Engineer: The target is a MobV family relaxase from Enterobacteriaceae: MYAICRVGKIKSQSQLSQAQSHNLRQRETFNADPLKTSNNEILYGSPFVRDDVNKRLEESGVKIRKDSVLCAEMILTASPEFFNTDNSFKEWKNENLNFLKNKYGENLINVIIHNDEKTPHLHAIITPIISDKNNNRLSMKEFYQ
The starting antibody Fv, with its heavy (HC) and light (LC) chains each numbered sequentially, is: VH: DVQLQESGPSLVKPSQTLSLTCSVTGDSITNKLDSWIRKFPGNRLEYMGYVSFGDRDYYNPSLKSRISITRDTSKNQYYLDLNSVTTEDTATYYCANYISVYWGQGTLVTVSA VL: DIVLTQSPATLSVTPGNSVSLSCRASQSIDDFLHWYQQKSHESPRLLIKAATILHSGIPSRFSGSGSGTDFTLSINSVETEDFGMYFCQQLLSYLLTFGGGTKLEIK

The two are predicted to dock like this:
Amino acid sequence: MYAICRVGKIKSQSQLSQAQSHNLRQRETFNADPLKTSNNEILYGSPFVRDDVNKRLEESGVKIRKDSVLCAEMILTASPEFFNTDNSFKEWKNENLNFLKNKYGENLINVIIHNDEKTPHLHAIITPIISDKNNNRLSMKEFYQ
Amino acid sequence: DVQLQESGPSLVKPSQTLSLTCSVTGDSITNKLDSWIRKFPGNRLEYMGYVSFGDRDYYNPSLKSRISITRDTSKNQYYLDLNSVTTEDTATYYCANYISVYWGQGTLVTVSA
Amino acid sequence: DIVLTQSPATLSVTPGNSVSLSCRASQSIDDFLHWYQQKSHESPRLLIKAATILHSGIPSRFSGSGSGTDFTLSINSVETEDFGMYFCQQLLSYLLTFGGGTKLEIK
Repeated sequence: MYAICRVGKIKSQSQLSQAQSHNLRQRETFNADPLKTSNNEILYGSPFVRDDVNKRLEESGVKIRKDSVLCAEMILTASPEFFNTDNSFKEWKNENLNFLKNKYGENLINVIIHNDEKTPHLHAIITPIISDKNNNRLSMKEFYQ
Repeated sequence: DVQLQESGPSLVKPSQTLSLTCSVTGDSITNKLDSWIRKFPGNRLEYMGYVSFGDRDYYNPSLKSRISITRDTSKNQYYLDLNSVTTEDTATYYCANYISVYWGQGTLVTVSA
Repeated sequence: DIVLTQSPATLSVTPGNSVSLSCRASQSIDDFLHWYQQKSHESPRLLIKAATILHSGIPSRFSGSGSGTDFTLSINSVETEDFGMYFCQQLLSYLLTFGGGTKLEIK
């Protein structure tokens, strides 16, 4: 089972680049010592978060205003005692990935897991696009109501 | 110690398929950006594409439907297929891992009648 | 496409002197830039990551600076083993592109 720790807002291209930078810099740090196994991995999407988000926004045809939330960053984790075996971690990872895919569909852009702290954290990037029968709109408020 | 090694033919005829293998030792190809890069005569580098874990593989648009990058995690290998080659595909081909930190030694492939 | 323009194309230097190599991006790439060295008959070697971060095992005479569109690789007191090709690469966009290179040669 999982618990949502927080949901953040990404409102600018600079913030998209920062989210992408986090993914890439984590990989660079572990690649500097190639004998250590990286615990951070991309479970869905690509390292190029900014391009992937912008592609989804462009293809959906939504209007982007100055105050628009371009995407949400969702962080999922669970209590430390839940991760007491390899099977419980693997099961938790797969269940949360499936949950995110089922709930968010085309709006799920990226999922990366971070294993470099006390407990694993799942970072997901999600576009808050609301689809009606003949148009799409970008609304963080409506998406999470 | 991570090592990447290219293998495959050094000579390919025009219109054929160029097929190369990257063998990786010292680390798993799992969770890496398994990439191919080539260097043309004249020292121009071109990023050809990558395969990742997820549904977002990438191929350079200039190569479009001619390129395929695949992997076999049980062998810790990944592969390049480049279809319908011409003499303009003559280059040194490198495999590289995530963010091009580790490179293979490169293999020169000549496309000639 | 993000185009990287390196200058000069060739730079001649006497060992012991310092040099600066330029890489200019056609649009802002923040700090998403790597620098590589490639000596004759060798594979490229990563020197600088994220525009300014010295890669492990690279001598401290190498340094990187810049962000946005203008980037510089500096080599303080060039040594004879530093001669070869230098490339920049952008990593902001999934169409990863390289600069055309600068050849560093003995004067």

Analyst: All structures and binding effects here are computed estimates, untested by experiment.

Engineer: HC R56 lies against target G45 and S46 and forms a salt bridge with D52. What does R to I at position 56 do to binding?

Analyst: Predicted binding weakens. The binder shifts, and isoleucine reaches only G45. Losing the charge pairing with D52 probably matters. The starting design remains the parent.

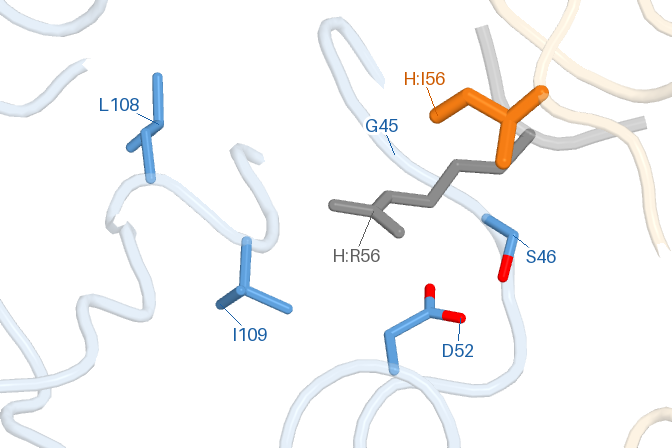
HC R to I at position 56, with the old side chain gray, the new one orange, and target residues including G45, S46 and D52 blue. Only one of the repeated predictions is pictured each time, with dashes for its possible hydrogen bonds; only those that persist from model to model count as bonds in the text.

Engineer: HC Y98 rests on target L24 and R27. Does the binder attach better with Y to G at position 98?

Analyst: Yes, in the model, and this variant becomes the parent. Glycine only grazes target T29, but the binder repositions: HC L33 meets target F48, and HC S52 and F53 hydrogen-bond to the G45 backbone. Some LC contacts disappear. The bulky ring may have been preventing a better overall fit.

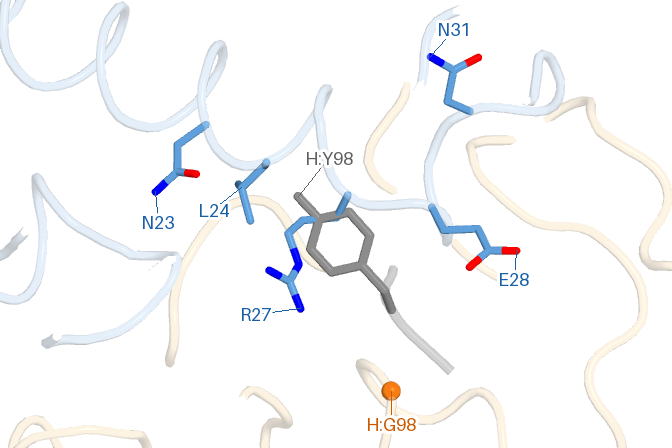
HC Y to G at position 98, with target L24, R27 and E28.

Engineer: HC Y50 packs against target S46 and F48. Would Y to Q at position 50 tighten or loosen the grip?

Analyst: It is predicted to loosen it. Glutamine hardly reaches either residue, and the binder moves, breaking both new hydrogen bonds to G45. A flexible amide is probably a poor substitute for a ring beside F48.

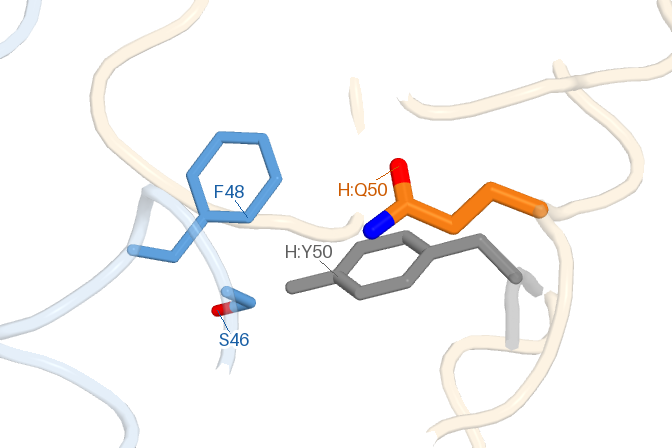
HC Y to Q at position 50, with target S46 and F48.

Engineer: In this parent, HC R56 touches target G45, D52 and I109 and hydrogen-bonds to the backbone of L108 and I109. Does R to K at position 56 destabilize the complex?

Analyst: No, computed stability is about the same, and the parent stays. Lysine lies against target Y44 instead. A long, positive side chain may matter more than arginine's particular hydrogen bonds.

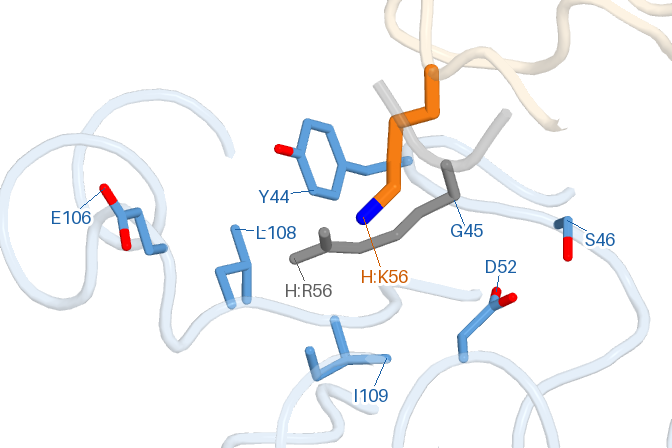
HC R to K at position 56, with target Y44, D52, L108 and I109.

Engineer: The backbone of HC G54 hydrogen-bonds to target Y44. Would G to I at position 54 make a poorer binder?

Analyst: Yes, a poorer one is expected. Isoleucine contacts Y44 and G45, but its own backbone bond goes, as do those from HC S52 and F53 to G45. This loop may need glycine's small size or backbone freedom.

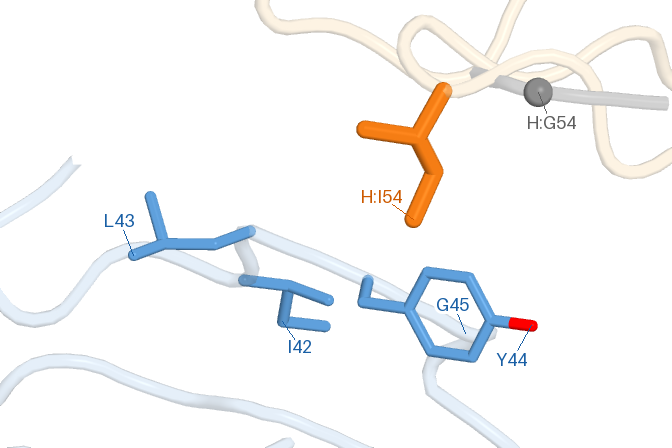
HC G to I at position 54, with the old binder overlaid on the new pose beside target Y44 and G45.

Engineer: HC S52 touches target S46 and hydrogen-bonds to the G45 backbone. How does S to R at position 52 affect binding?

Analyst: Predicted binding becomes much weaker. Arginine still bonds to G45, but the binder is displaced: HC F53 loses its backbone bond, and LC F32 leaves target R25 and F30 for S17 and Q20. A long, charged side chain seems ill suited to this uncharged stretch.

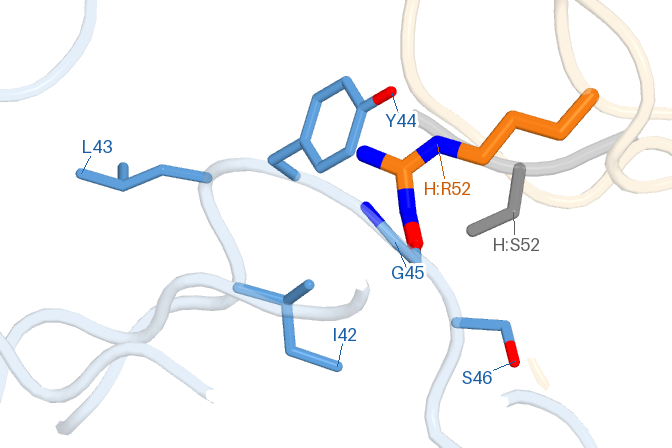
HC S to R at position 52, with target I42 through S46.

Engineer: Is attachment better with HC S to G at position 52, replacing that same serine beside G45 and S46?

Analyst: No, the modelled binder attaches less well. Glycine makes no lasting contact, and HC L33, F53 and R56 each lose an interaction as the binder shifts. The position apparently needs a side chain that engages the target.

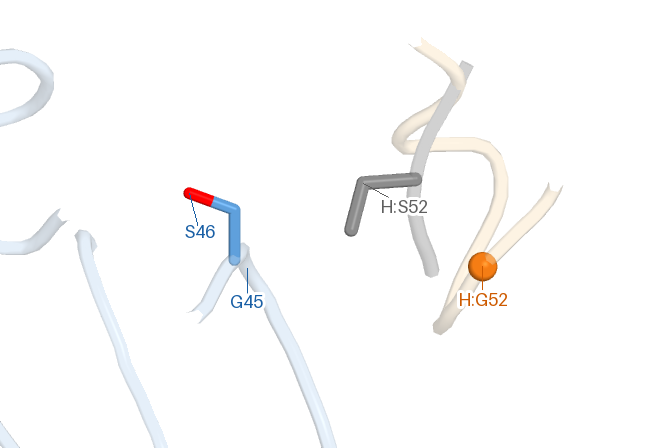
HC S to G at position 52, with target G45 and S46.

Engineer: Back at HC R56, beside target G45, D52, L108 and I109, would R to Q at position 56 tighten or loosen the hold?

Analyst: It loosens it greatly in the prediction. Glutamine only brushes G45 and S46, and HC F53 loses its backbone bond. Since lysine is tolerated, polarity alone seems insufficient without positive charge and reach.

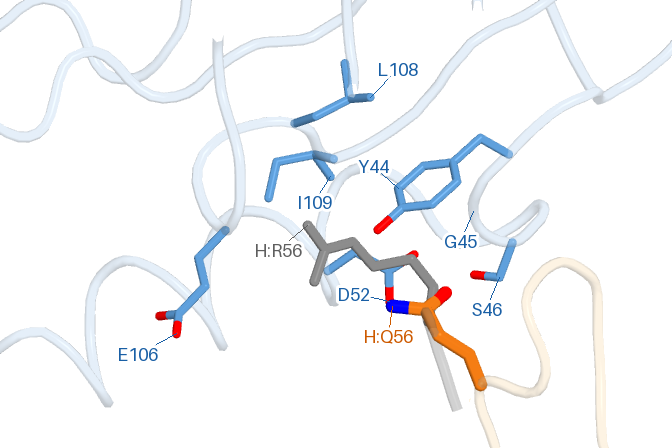
HC R to Q at position 56, with target G45, S46, D52 and I109.

Engineer: Does HC Y to L at position 50, replacing the ring against target S46 and F48, make the association less stable?

Analyst: Yes, less stable by this estimate. Leucine keeps F48 but not S46, and HC L33 comes away from F48. A new salt bridge from HC R56 to target D52 does not compensate. Together with glutamine, this suggests that tyrosine's broad ring is what fits.

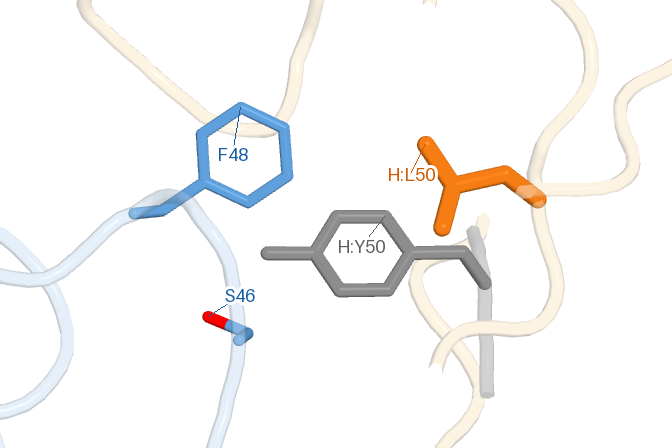
HC Y to L at position 50, with target S46 and F48.

Engineer: Suppose HC R56, with its bonds to the target L108 and I109 backbone, undergoes R to W at position 56. Is the binder poorer?

Analyst: Yes, it is predicted to be. Tryptophan covers target Y44, G45, D52 and I109, but lacks those bonds and the charge. Bulk apparently cannot stand in for a cation near acidic D52.

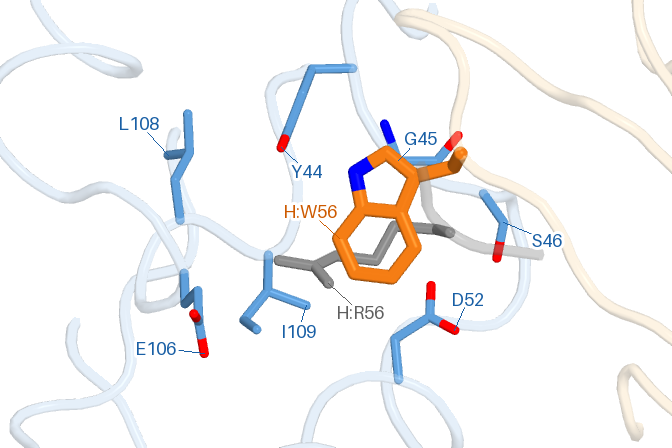
HC R to W at position 56, with target Y44, G45, D52 and I109.

Engineer: What follows from G to K at position 54, where the HC backbone bonds to target Y44?

Analyst: Computed binding weakens. The lysine ends up near target K101, and both that bond and the HC F53 bond to G45 vanish. Repulsion may contribute, but isoleucine also loses here, so adding a side chain may itself be the problem.

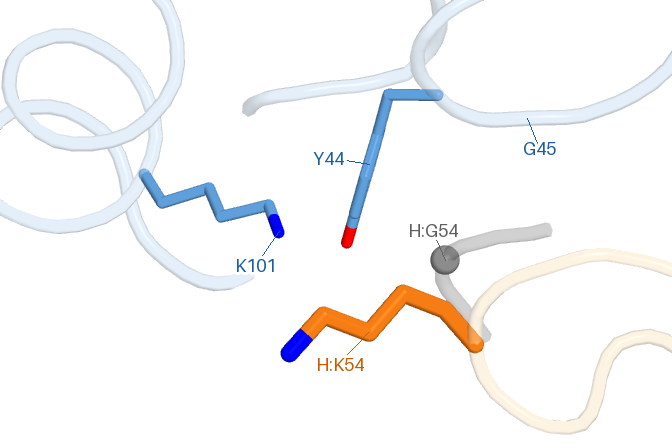
HC G to K at position 54, with target Y44, G45 and K101.

Engineer: LC S93 lightly touches target Q20, F48, R50 and D51. Does S to T at position 93 improve attachment?

Analyst: No, predicted attachment is worse. Threonine skims the same residues except Q20, while the binder shifts and HC F53 and R56 lose interactions. The local contacts do not clearly explain why.

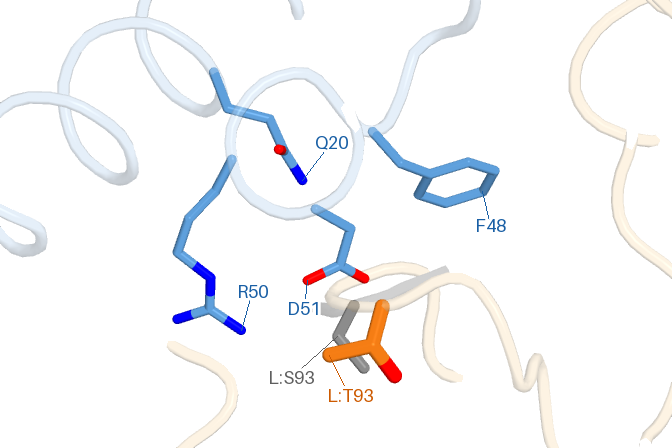
LC S to T at position 93, with target Q20, F48, R50 and D51.

Engineer: The backbone of LC L92 hydrogen-bonds to target Q20 and R50. Would L to V at position 92 tighten or loosen the grip?

Analyst: The model has it loosening. Both bonds survive, though distant HC S52 loses its bond to G45. Branching next to the backbone may be unfavorable, but the contacts leave the cause unclear.

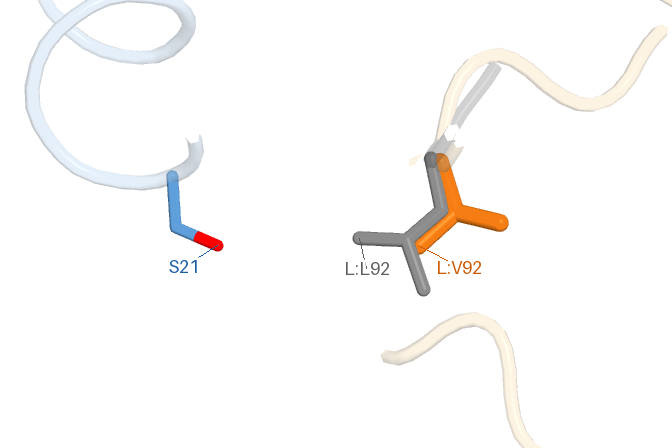
LC L to V at position 92, with target S21.

Engineer: Does HC S to F at position 52, replacing the serine that bonds to target G45 and touches S46, destabilize the association?

Analyst: No, it is predicted to become more stable, and this variant is the new parent. The ring settles against target I42, S46 and P47, and LC Y94 gains a bond to the D51 backbone. HC S52's and F53's bonds to G45 go, along with some HC R56 contacts. Nonpolar packing, which neither glycine nor arginine supplies this way, probably outweighs those losses.

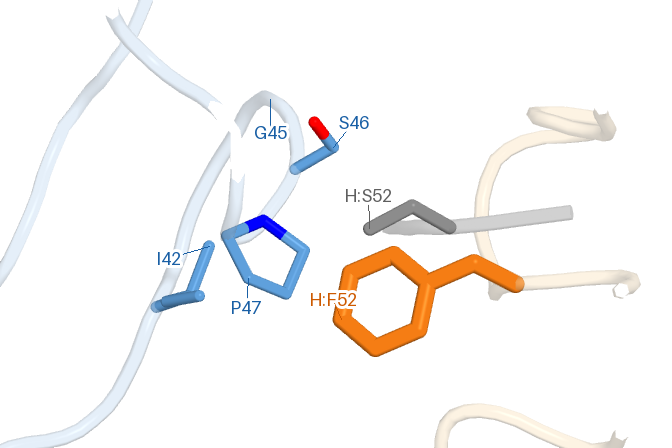
HC S to F at position 52, with target I42, S46 and P47.

Engineer: LC L92 now lies against target R50, with a backbone bond to Q20. Would L to M at position 92 give a poorer binder?

Analyst: No, it is expected to be about as good, so the parent is unchanged. Methionine keeps both interactions and adds target S17. A flexible hydrophobic chain of similar size seems to serve equally well.

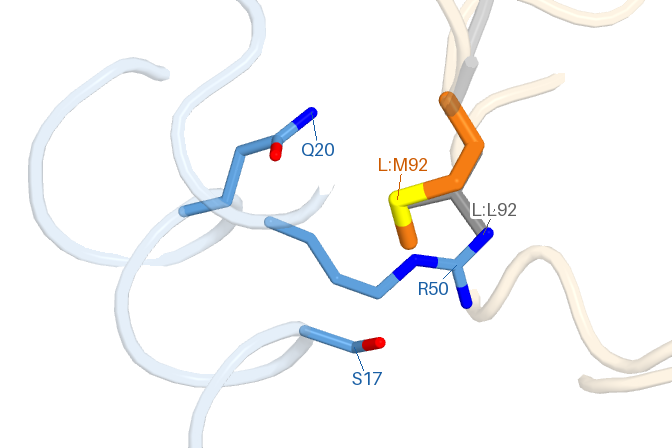
LC L to M at position 92, with target S17, Q20 and R50.

Engineer: LC F32 sits against target Q20 and S21. What is the effect of F to L at position 32?

Analyst: Predicted binding strengthens, and this variant becomes the parent. Leucine keeps both contacts and adds target L24. LC L91 now bonds to Q20, LC Q27 bonds to R50, and HC I99 meets P47. The smaller side chain probably nests better against this helix.

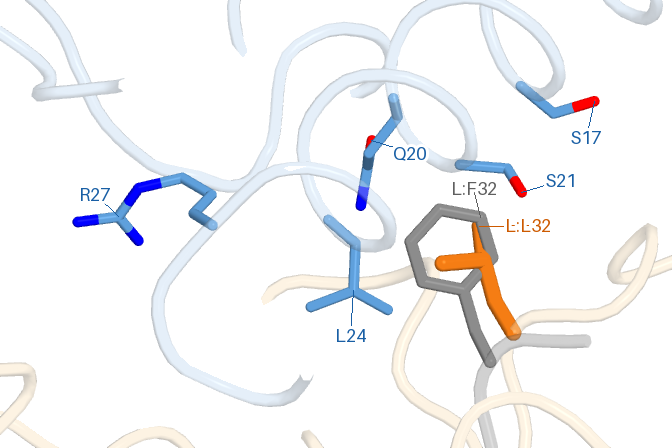
LC F to L at position 32, with target Q20, S21 and L24.

Engineer: Here LC L92 touches target S17 and R50 and retains its Q20 bond. Is attachment better after L to Y at position 92?

Analyst: No, it is worse in the model. Tyrosine keeps Q20 and R50 and adds a backbone bond to R50, but leaves S17. The binder shifts, breaking the LC Q27 bond to R50 and the LC D31 bond to S21. The ring may be too bulky where leucine and methionine fit.

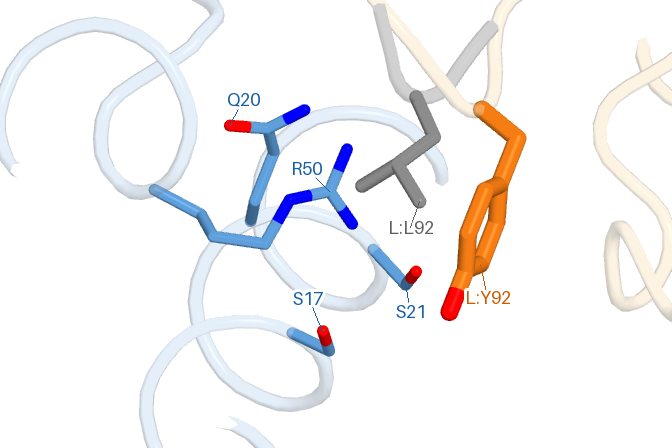
LC L to Y at position 92, with target S17, Q20, S21 and R50.

Engineer: Which design comes out best overall?

Analyst: The one combining HC Y to G at position 98, HC S to F at position 52 and LC F to L at position 32. It is predicted to bind far better than the start, with a confidently modelled interface: VH: DVQLQESGPSLVKPSQTLSLTCSVTGDSITNKLDSWIRKFPGNRLEYMGYVFFGDRDYYNPSLKSRISITRDTSKNQYYLDLNSVTTEDTATYYCANGISVYWGQGTLVTVSA VL: DIVLTQSPATLSVTPGNSVSLSCRASQSIDDLLHWYQQKSHESPRLLIKAATILHSGIPSRFSGSGSGTDFTLSINSVETEDFGMYFCQQLLSYLLTFGGGTKLEIK

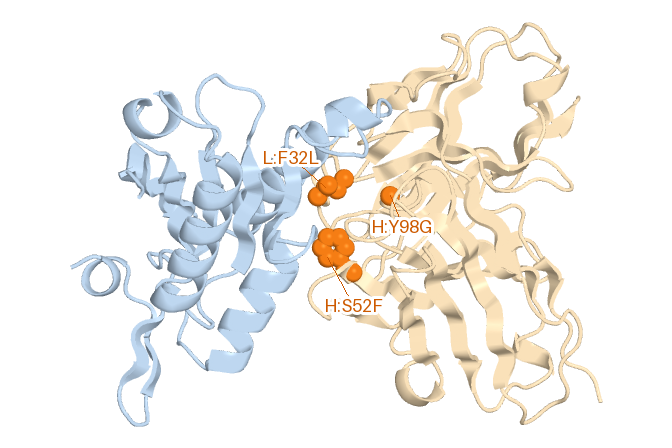
The final complex, with the target pale blue, the binder pale orange and the changed side chains as orange spheres.

Engineer: What does this target want from a binder?

Analyst: The predictions favor nonpolar cover over the target stretch from I42 to F48: aromatic rings at HC 50 and 52, supported by HC L33, F53 and I99 and LC Y94 and L96. Against the helix bearing Q20, S21 and L24, they favor leucine at LC 32, with leucine or methionine at LC 92 beside S17 and R50. Polar contacts complete the interface, including HC K32 with target E28, LC D31 with R25, and LC Y94 with D51 and D52.

They also favor glycine at HC 54 and 98, serine at LC 93, and a long positive side chain at HC 56, although the last two preferences come from earlier parents and R56 ends up touching only G45. They disfavor neutral replacements at HC 56, arginine or glycine at HC 52, glutamine or leucine at HC 50, and valine or tyrosine at LC 92. Extra local contact is a poor guide when it unseats the rest of the binder.